# Design review: a nanobody against a contact-dependent growth inhibition immunity protein

The target is a contact-dependent growth inhibition system immunity protein from Erwiniaceae.

Target sequence: MENYRSIKMFFLIFFGQDADHWGNSYPEIVDSAIEFQDGVDDVLISDIDRFLSEHLTNEKASQVLNEITMGSVGDTASFPPTLIDFLTWLSVYLKQKRDE

Starting nanobody, numbered sequentially along the chain: QVQLVESGGGLVQPGGSLRLSCAASGFDFLLFNMNWVRQPPGKGLEWVSGISLTGQVTTYADSVEGRFTIIRDNDKKMVYLQMTSLKTEDTAVYYCAKDKSSGGGFEGSLSGVDSEGQGTQVTVSS

The predicted pose of the binder on its target:
């Protein structure tokens, strides 16, 4: 049973080896993803919030993301300043864009 | 209509302590890293400290590291700067500053600052 499928697909599509096709910064990449998908995915927001509710360390969170994406998002899985800060930002940003 | 309202400044002797507060409104506080910057008399702005969205990462200018502590309270939308071992060189107007929407780290510079409040005066004098 695949847990966090929407996180997996989001990161594989937009933050994989072709990430710079989508943008030159994380906010730019996320904006491109919203445009490409014609909106914000509520399941993605729910999955991110559920992932964050597990209160993982940054090291464990990076390990889980690497496992979910089968290593395809290698070094970029350690998003600055931390993956947990990035996911927290992403959840809030997606909610803001959804509610616009 | 970003609003950042600083308070807690005052007159203090060298070696003293102060705690600055910043109340934030008009923006989604959790989207932004937050900073303190300061303007010494007759000089330009200089970056003092930054704190990540979750508060897990803090950074400090070399001149204040070990003496100042930045804290954020995301529930209350507050940023604090605990200052100890104050020096006359710390005399400045202190500003709470919103960073740009990032998903990224701090550079320890003014380049990431998007907006700032009205400031609170800190005067360290013997």
């Amino acid at each position: 049973m695949e847990n966090y499928r929407s996180i997996k697909m989001f990161f594989l599509i937009f933050f994989g080896q072709d990430a710079d096709h989508w943008g030159n910064s994380y906010p730019e990449i996320v904006d491109s993803a919203i445009e490409f998908q014609d909106g914000v995915d509520d399941v993605l927001i729910s999955d991110i919030d559920r992932f964050l509710s597990e209160h993982l360390t940054n090291e464990k969170a990076s390990q889980v993301l690497n496992e979910i994406t089968m290593g395809s998002v290698g070094d970029t899985a350690s998003f600055p300043p931390t993956l947990i800060d990035f996911l927290t930002w992403l959840s809030v940003y997606l909610k803001q864009k959804r509610d616009e | 209509q970003v609003q950042l309202v600083e308070s807690g400044g005052g007159l203090v002797q060298p070696g003293g302590s102060l705690r600055l507060s910043c109340a934030a409104s008009g923006f989604d506080f959790l989207l932004f890293n937050m900073n303190w910057v300061r303007q010494p008399p007759g000089k330009g702005l200089e970056w003092v400290s930054g704190i990540s969205l979750t508060g897990q990462v803090t950074t400090y200018a070399d001149s204040v590291e070990g003496r100042f502590t930045i804290i954020r309270d995301n529930d209350k939308k507050m940023v604090y700067l605990q200052m100890t071992s104050l020096k006359t060189e710390d005399t400045a107007v202190y500003y709470c500053a919103k960073d740009k929407s990032s998903g990224g780290g701090f550079e320890g510079s003014l380049s990431g600052v998007d907006s700032e409040g009205q400031g609170t005066q800190v005067t360290v004098s013997s």

All structures and binding effects described here come from computational prediction, and none has been measured.

## Round 1: L31I

Binder L31, in CDR1, rests against W89, V92 and Y93 on a target helix. Replacing it with isoleucine is predicted to destabilize the complex. The variant has no reliable binding pose, so its contacts are unknown. Moving the branch point closer to the backbone may spoil the fit despite the similar hydrophobicity. The starting design remains the template.

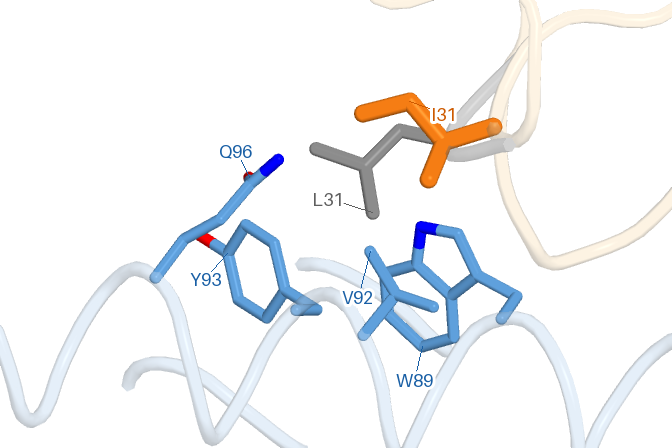
L31I beside target W89, V92, Y93 and Q96, with the old side chain in gray, the new one in orange and target residues in blue. Each close-up shows one of several predicted models, with close polar atoms joined by dashes; some don't hold up in repeat predictions, and the text doesn't count them.

## Round 2: G104S

This replacement gives a small polar side chain to G104 in the binder's CDR3, which grazes target P80 and P81. Predicted binding is essentially unchanged. The serine only brushes target P27, and binder D28 loses its hydrogen bond to target Q96. Serine seems to fit without adding anything useful, and the template keeps glycine.

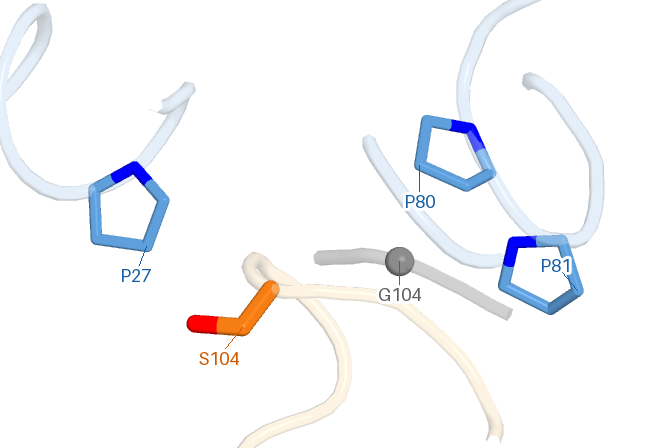
G104S with target P27, P80 and P81.

## Round 3: G105P

The neighboring binder residue, G105, also lies in light contact with the target loop at P80 and P81. Proline here is computed to be favorable. It settles against P80, although binder L53 stops packing against target D85. The ring probably supplies nonpolar contact while stiffening a glycine-rich loop. G105P enters the template.

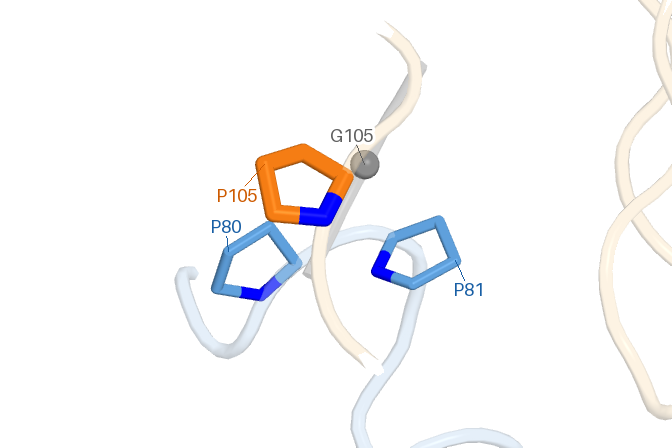
G105P next to target P80 and P81.

## Round 4: L31F

An aromatic ring takes the place of the binder leucine that contacts target W89, V92 and Y93. Predicted binding is sharply reduced. No dependable pose emerges, but a plausible explanation is that the larger, rigid phenylalanine cannot fit where leucine does. L31 stays.

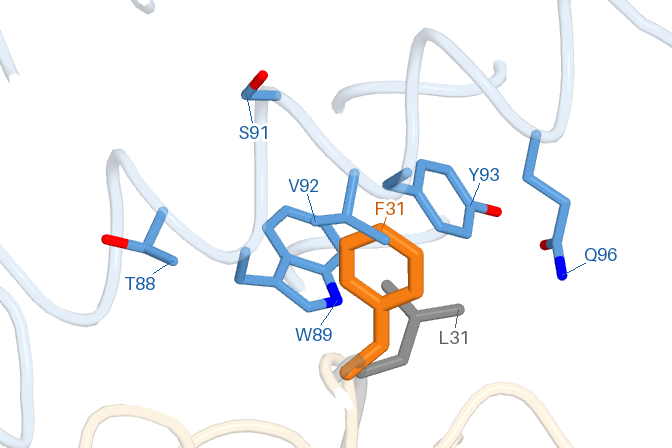
L31F superimposed on the template's pose, with target T88, W89, S91, V92, Y93 and Q96.

## Round 5: S102E

Binder S102, in CDR3, forms a hydrogen bond with target W89. Changing it to glutamate is expected to hurt. The longer side chain lies against target Y93, and the bond to W89 is gone. The new packing apparently fails to repay that loss, so serine is retained.

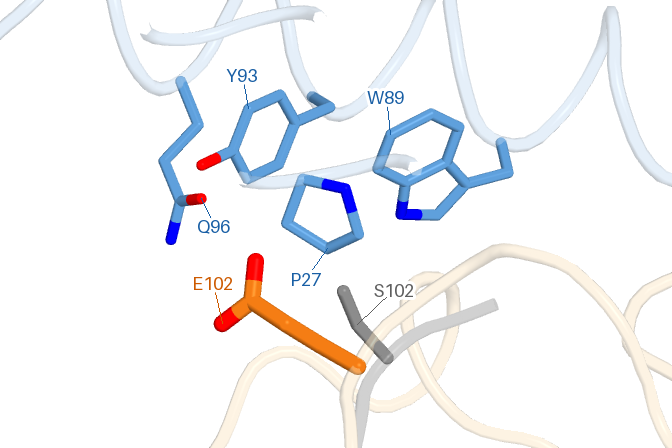
S102E among target P27, W89, Y93 and Q96.

## Round 6: S52L

In the binder's CDR2, S52 is hydrogen-bonded to target D85. Leucine at this position is predicted to destabilize the complex severely. The variant cannot be placed on the target with confidence. Leucine has no hydroxyl to offer and would likely crowd a charged group with nonpolar bulk. The template keeps S52.

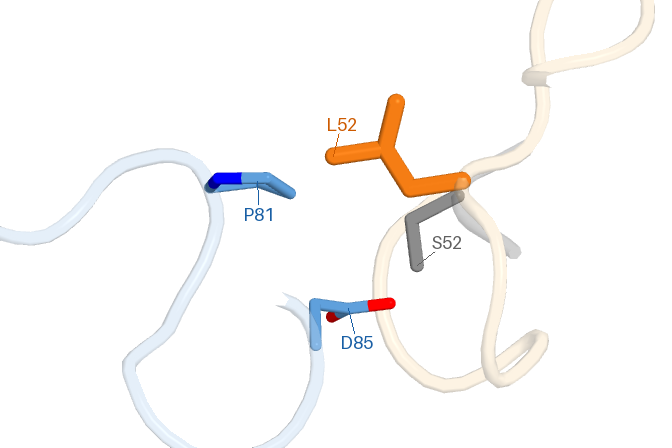
S52L overlaid on the template's pose, with target P81 and D85.

## Round 7: S52R

The same binder serine, a partner of target D85, now becomes arginine. This replacement is computed to be highly unfavorable and is dropped. Arginine could in principle form a salt bridge with aspartate, but no trustworthy pose supports one. Together with the leucine result, this suggests that the site needs a small hydrogen-bond donor.

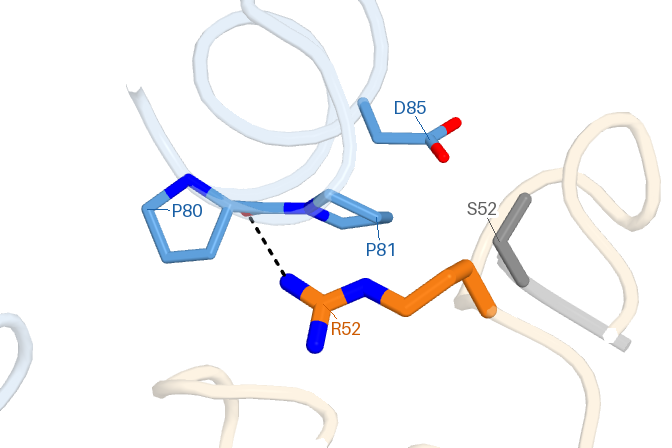
S52R near target P80, P81 and D85.

## Round 8: L53R

Binder L53 bonds to target D85 through its backbone and leans on T88 and W89. With arginine in its place, predicted binding is greatly reduced. The resulting arrangement is uncertain. The backbone could still donate a hydrogen bond, so the likelier problem is a long, charged side chain where nonpolar packing is needed. Leucine remains.

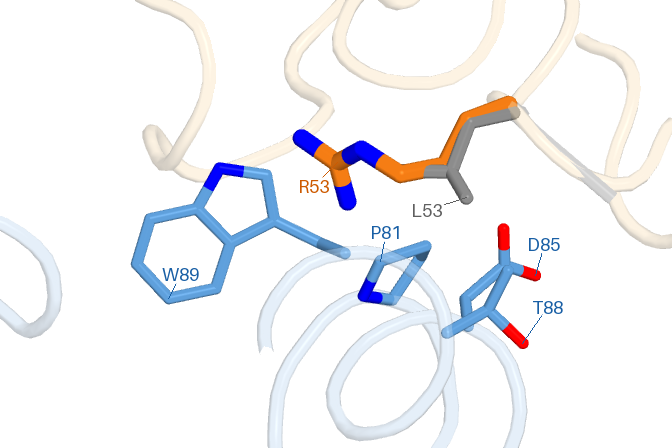
L53R with target P81, D85, T88 and W89.

## Round 9: G104P

In the current template, binder G104 skims target Y26, P80 and P81. A proline here, directly before P105, is predicted to be harmful. It packs against target Y26, P80, F86 and W89, but binder L31 loses its packing with W89, and L53 with T88. The local gain may come from shifting the nanobody away from established contacts. Glycine is kept.

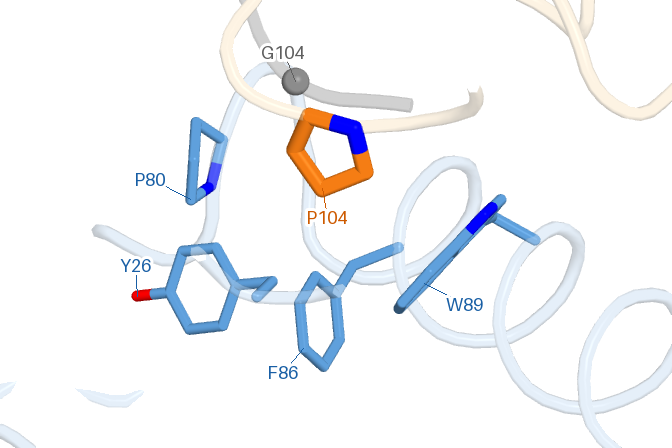
G104P among target Y26, P80, F86 and W89.

## Round 10: D28N

Binder D28, in CDR1, now makes only glancing contact with target V92 and Q96. Exchanging it for asparagine is predicted to stabilize the complex. N28 forms a hydrogen bond with Q96, as aspartate does in the starting design. The neutral amide can both donate and accept, and probably costs less to remove from water. D28N joins G105P in the template.

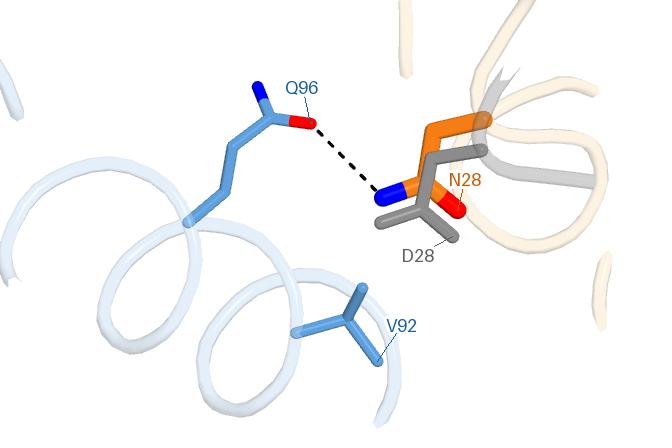
D28N beside target V92 and Q96.

## Round 11: G103R

Arginine replaces binder G103, a CDR3 residue that scarcely meets target Y26 and W89. The change is computed to be unfavorable. R103 lies against target P27 and W89 and bonds to the backbone of P80. However, binder S102 loses its bond to W89, and P105 its packing against P80. The displaced contacts appear to be worth more than the new ones, and G103 stays.

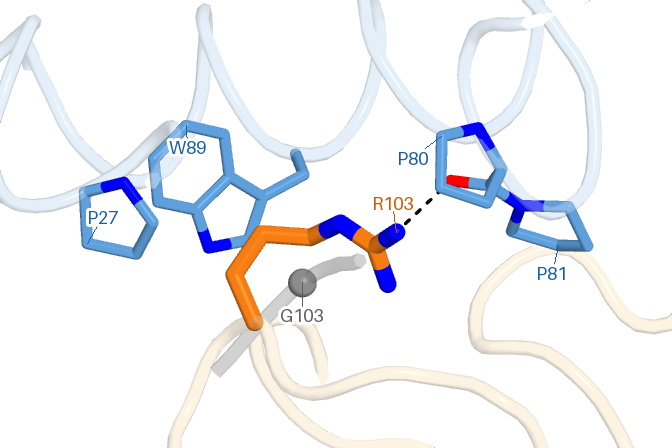
G103R with target P27, P80, P81 and W89.

## Round 12: S102D

Binder S102, with its hydrogen bond to target W89, is changed to aspartate. Predicted binding is reduced. D102 makes only faint contact with target P27 and W89 and does not preserve the bond. Since both acidic replacements lose it, glutamate's length alone is unlikely to explain round 5. The template is unaltered.

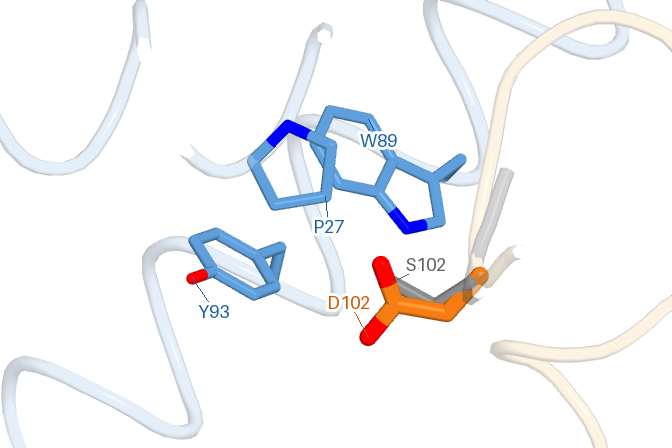
S102D near target P27, W89 and Y93.

## Round 13: L31Y

This round puts tyrosine at binder position 31, where leucine nestles against target W89, V92 and Y93. It is expected to hurt badly and is not adopted. No convincing pose is found. As with phenylalanine, the ring may be too bulky, and the added hydroxyl brings no evident rescue.

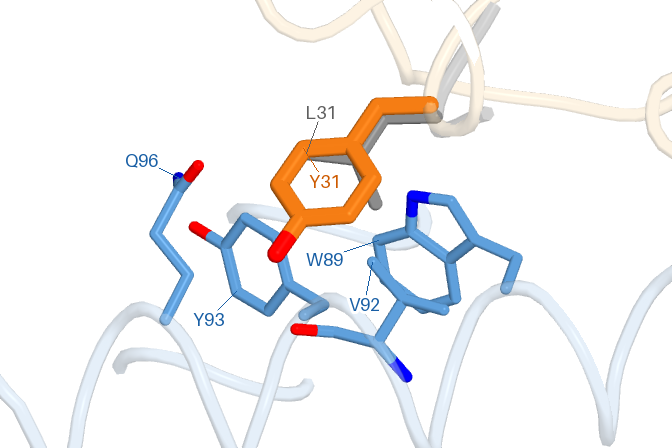
L31Y placed on the template's pose, with target W89, V92, Y93 and Q96.

## Round 14: F106L

Binder F106, in CDR3, just reaches target P81. When it becomes leucine, predicted binding is improved. L106 has no persistent contact with the target, so the contacts do not explain the gain, though an effect on loop conformation is possible. F106L is carried forward with D28N and G105P.

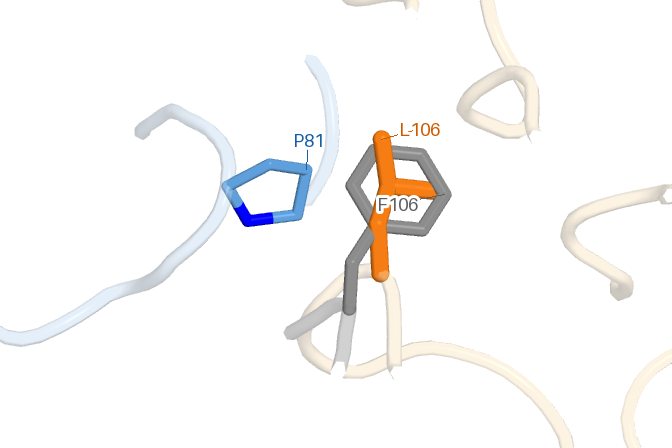
F106L alongside target P81.

## Round 15: S102L

Leucine removes the hydroxyl from binder S102, the hydrogen-bond partner of target W89. The replacement is predicted to be very harmful. L102 packs against target P27, W89 and Y93, but the bond disappears. Nonpolar contact seems a poor substitute for a small polar residue here, and serine stays.

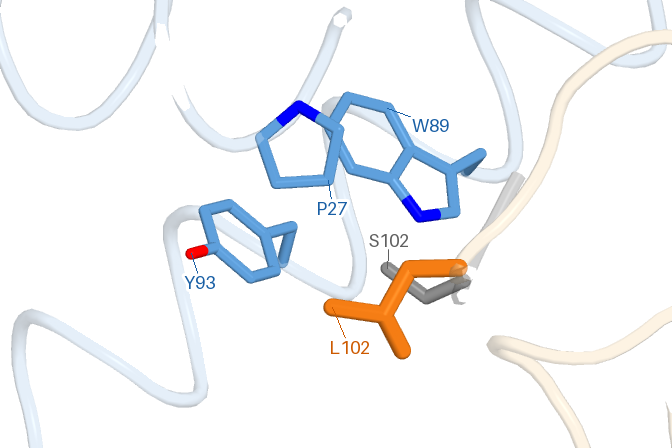
S102L among target P27, W89 and Y93.

## Round 16: S102F

Phenylalanine now stands in for binder S102, bringing an aromatic ring to the position that bonds to target W89. It is predicted to destabilize the complex strongly. The ring rests on target P27 and W89 without the hydrogen bond. Every replacement tried here both adds bulk and loses that bond, so either could be responsible. The template retains S102.

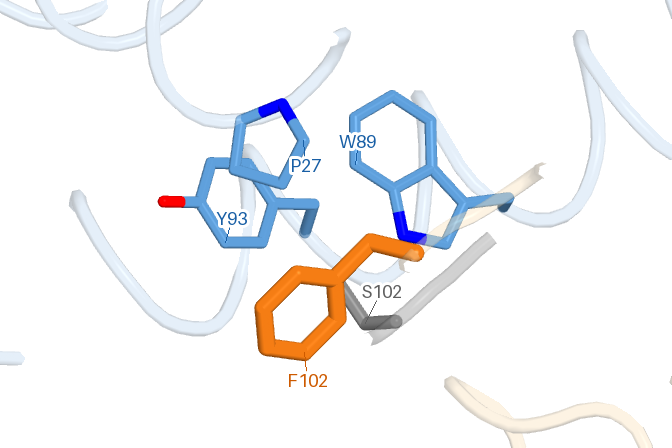
S102F with target P27, W89 and Y93.

## Round 17: L53I

Binder L53, which contacts target T88 and W89 and makes a backbone bond to D85, becomes its isomer isoleucine. This is predicted to be harmless, with no clear benefit. I53 keeps the bond and the W89 contact. It no longer packs against T88, while binder T54 gains contact with target I84. These shifts may roughly cancel, and the template keeps leucine.

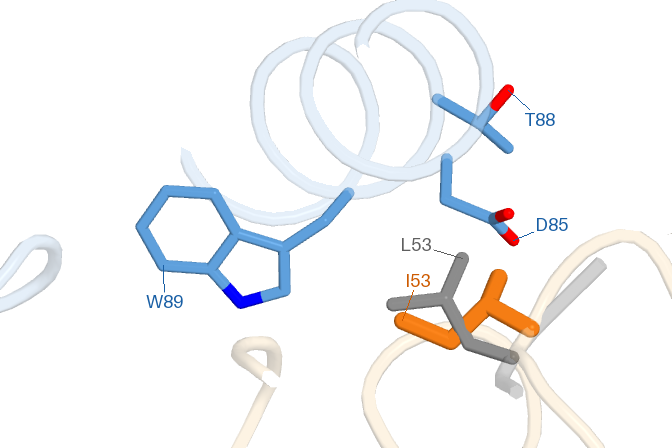
L53I beside target D85, T88 and W89.

## Round 18: L31F

The replacement from round 4 is applied to a template that now also carries D28N and F106L, with binder L31 still against target W89, V92 and Y93. It is again computed to be highly unfavorable, and no reliable pose results. The repeat suggests a local mismatch that the intervening changes do not relieve. Leucine is retained.

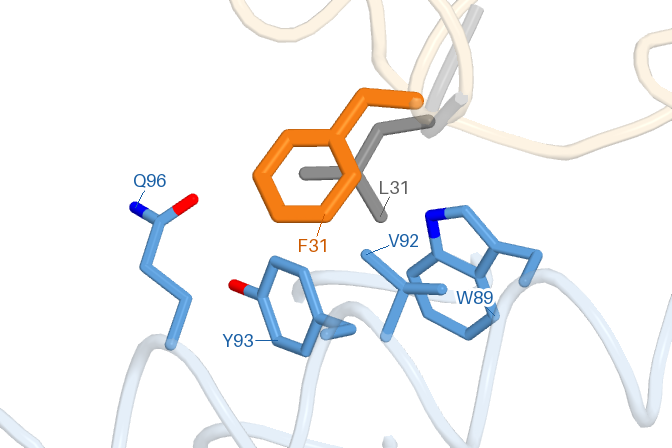
L31F near target W89, V92, Y93 and Q96.

## What this target wants from a binder

The best design combines D28N, G105P and F106L, and its predicted binding is greatly improved over the start, with a confidently modelled interface.

Final sequence: QVQLVESGGGLVQPGGSLRLSCAASGFNFLLFNMNWVRQPPGKGLEWVSGISLTGQVTTYADSVEGRFTIIRDNDKKMVYLQMTSLKTEDTAVYYCAKDKSSGGPLEGSLSGVDSEGQGTQVTVSS

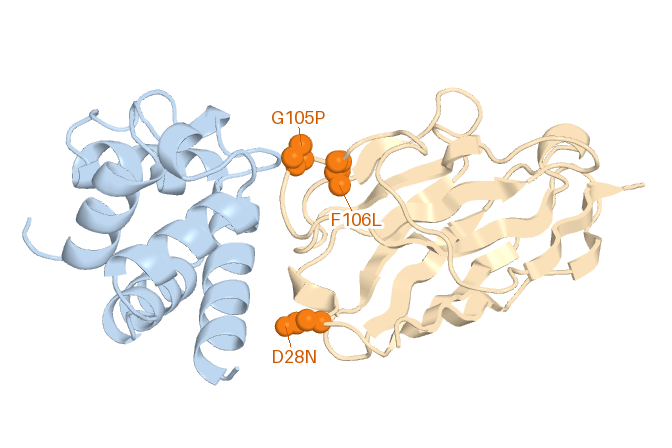
The whole final complex, with the target in pale blue, the binder in pale orange and the side chains that differ from the start as orange spheres.

The predictions favor a binder that follows the target helix from D85 to Q96. Target D85 takes hydrogen bonds from binder S52, the backbone of L53, and both the backbone and side chain of T54. Position 52 does best as serine among the residues tried, while position 53 accepts leucine or isoleucine against W89 but disfavors arginine.

Further along, target W89, V92 and Y93 favor leucine at binder position 31. Isoleucine is expected to hurt there, and phenylalanine or tyrosine much more so. Position 102 favors a small residue that keeps the hydrogen bond to W89, and position 28 a neutral amide facing Q96. Binder L30, Q56 and V57 contact target V92, N58 and P81 respectively, but their preferences, like those of T54, are untested.

In CDR3, the predictions favor proline at 105 against target P80, leucine over phenylalanine at 106, and glycine at 103 and 104, with serine tolerated at 104. They argue against bulky residues at 52, acidic or large nonpolar residues at 102, and replacements that gain local contacts by displacing those already made with W89.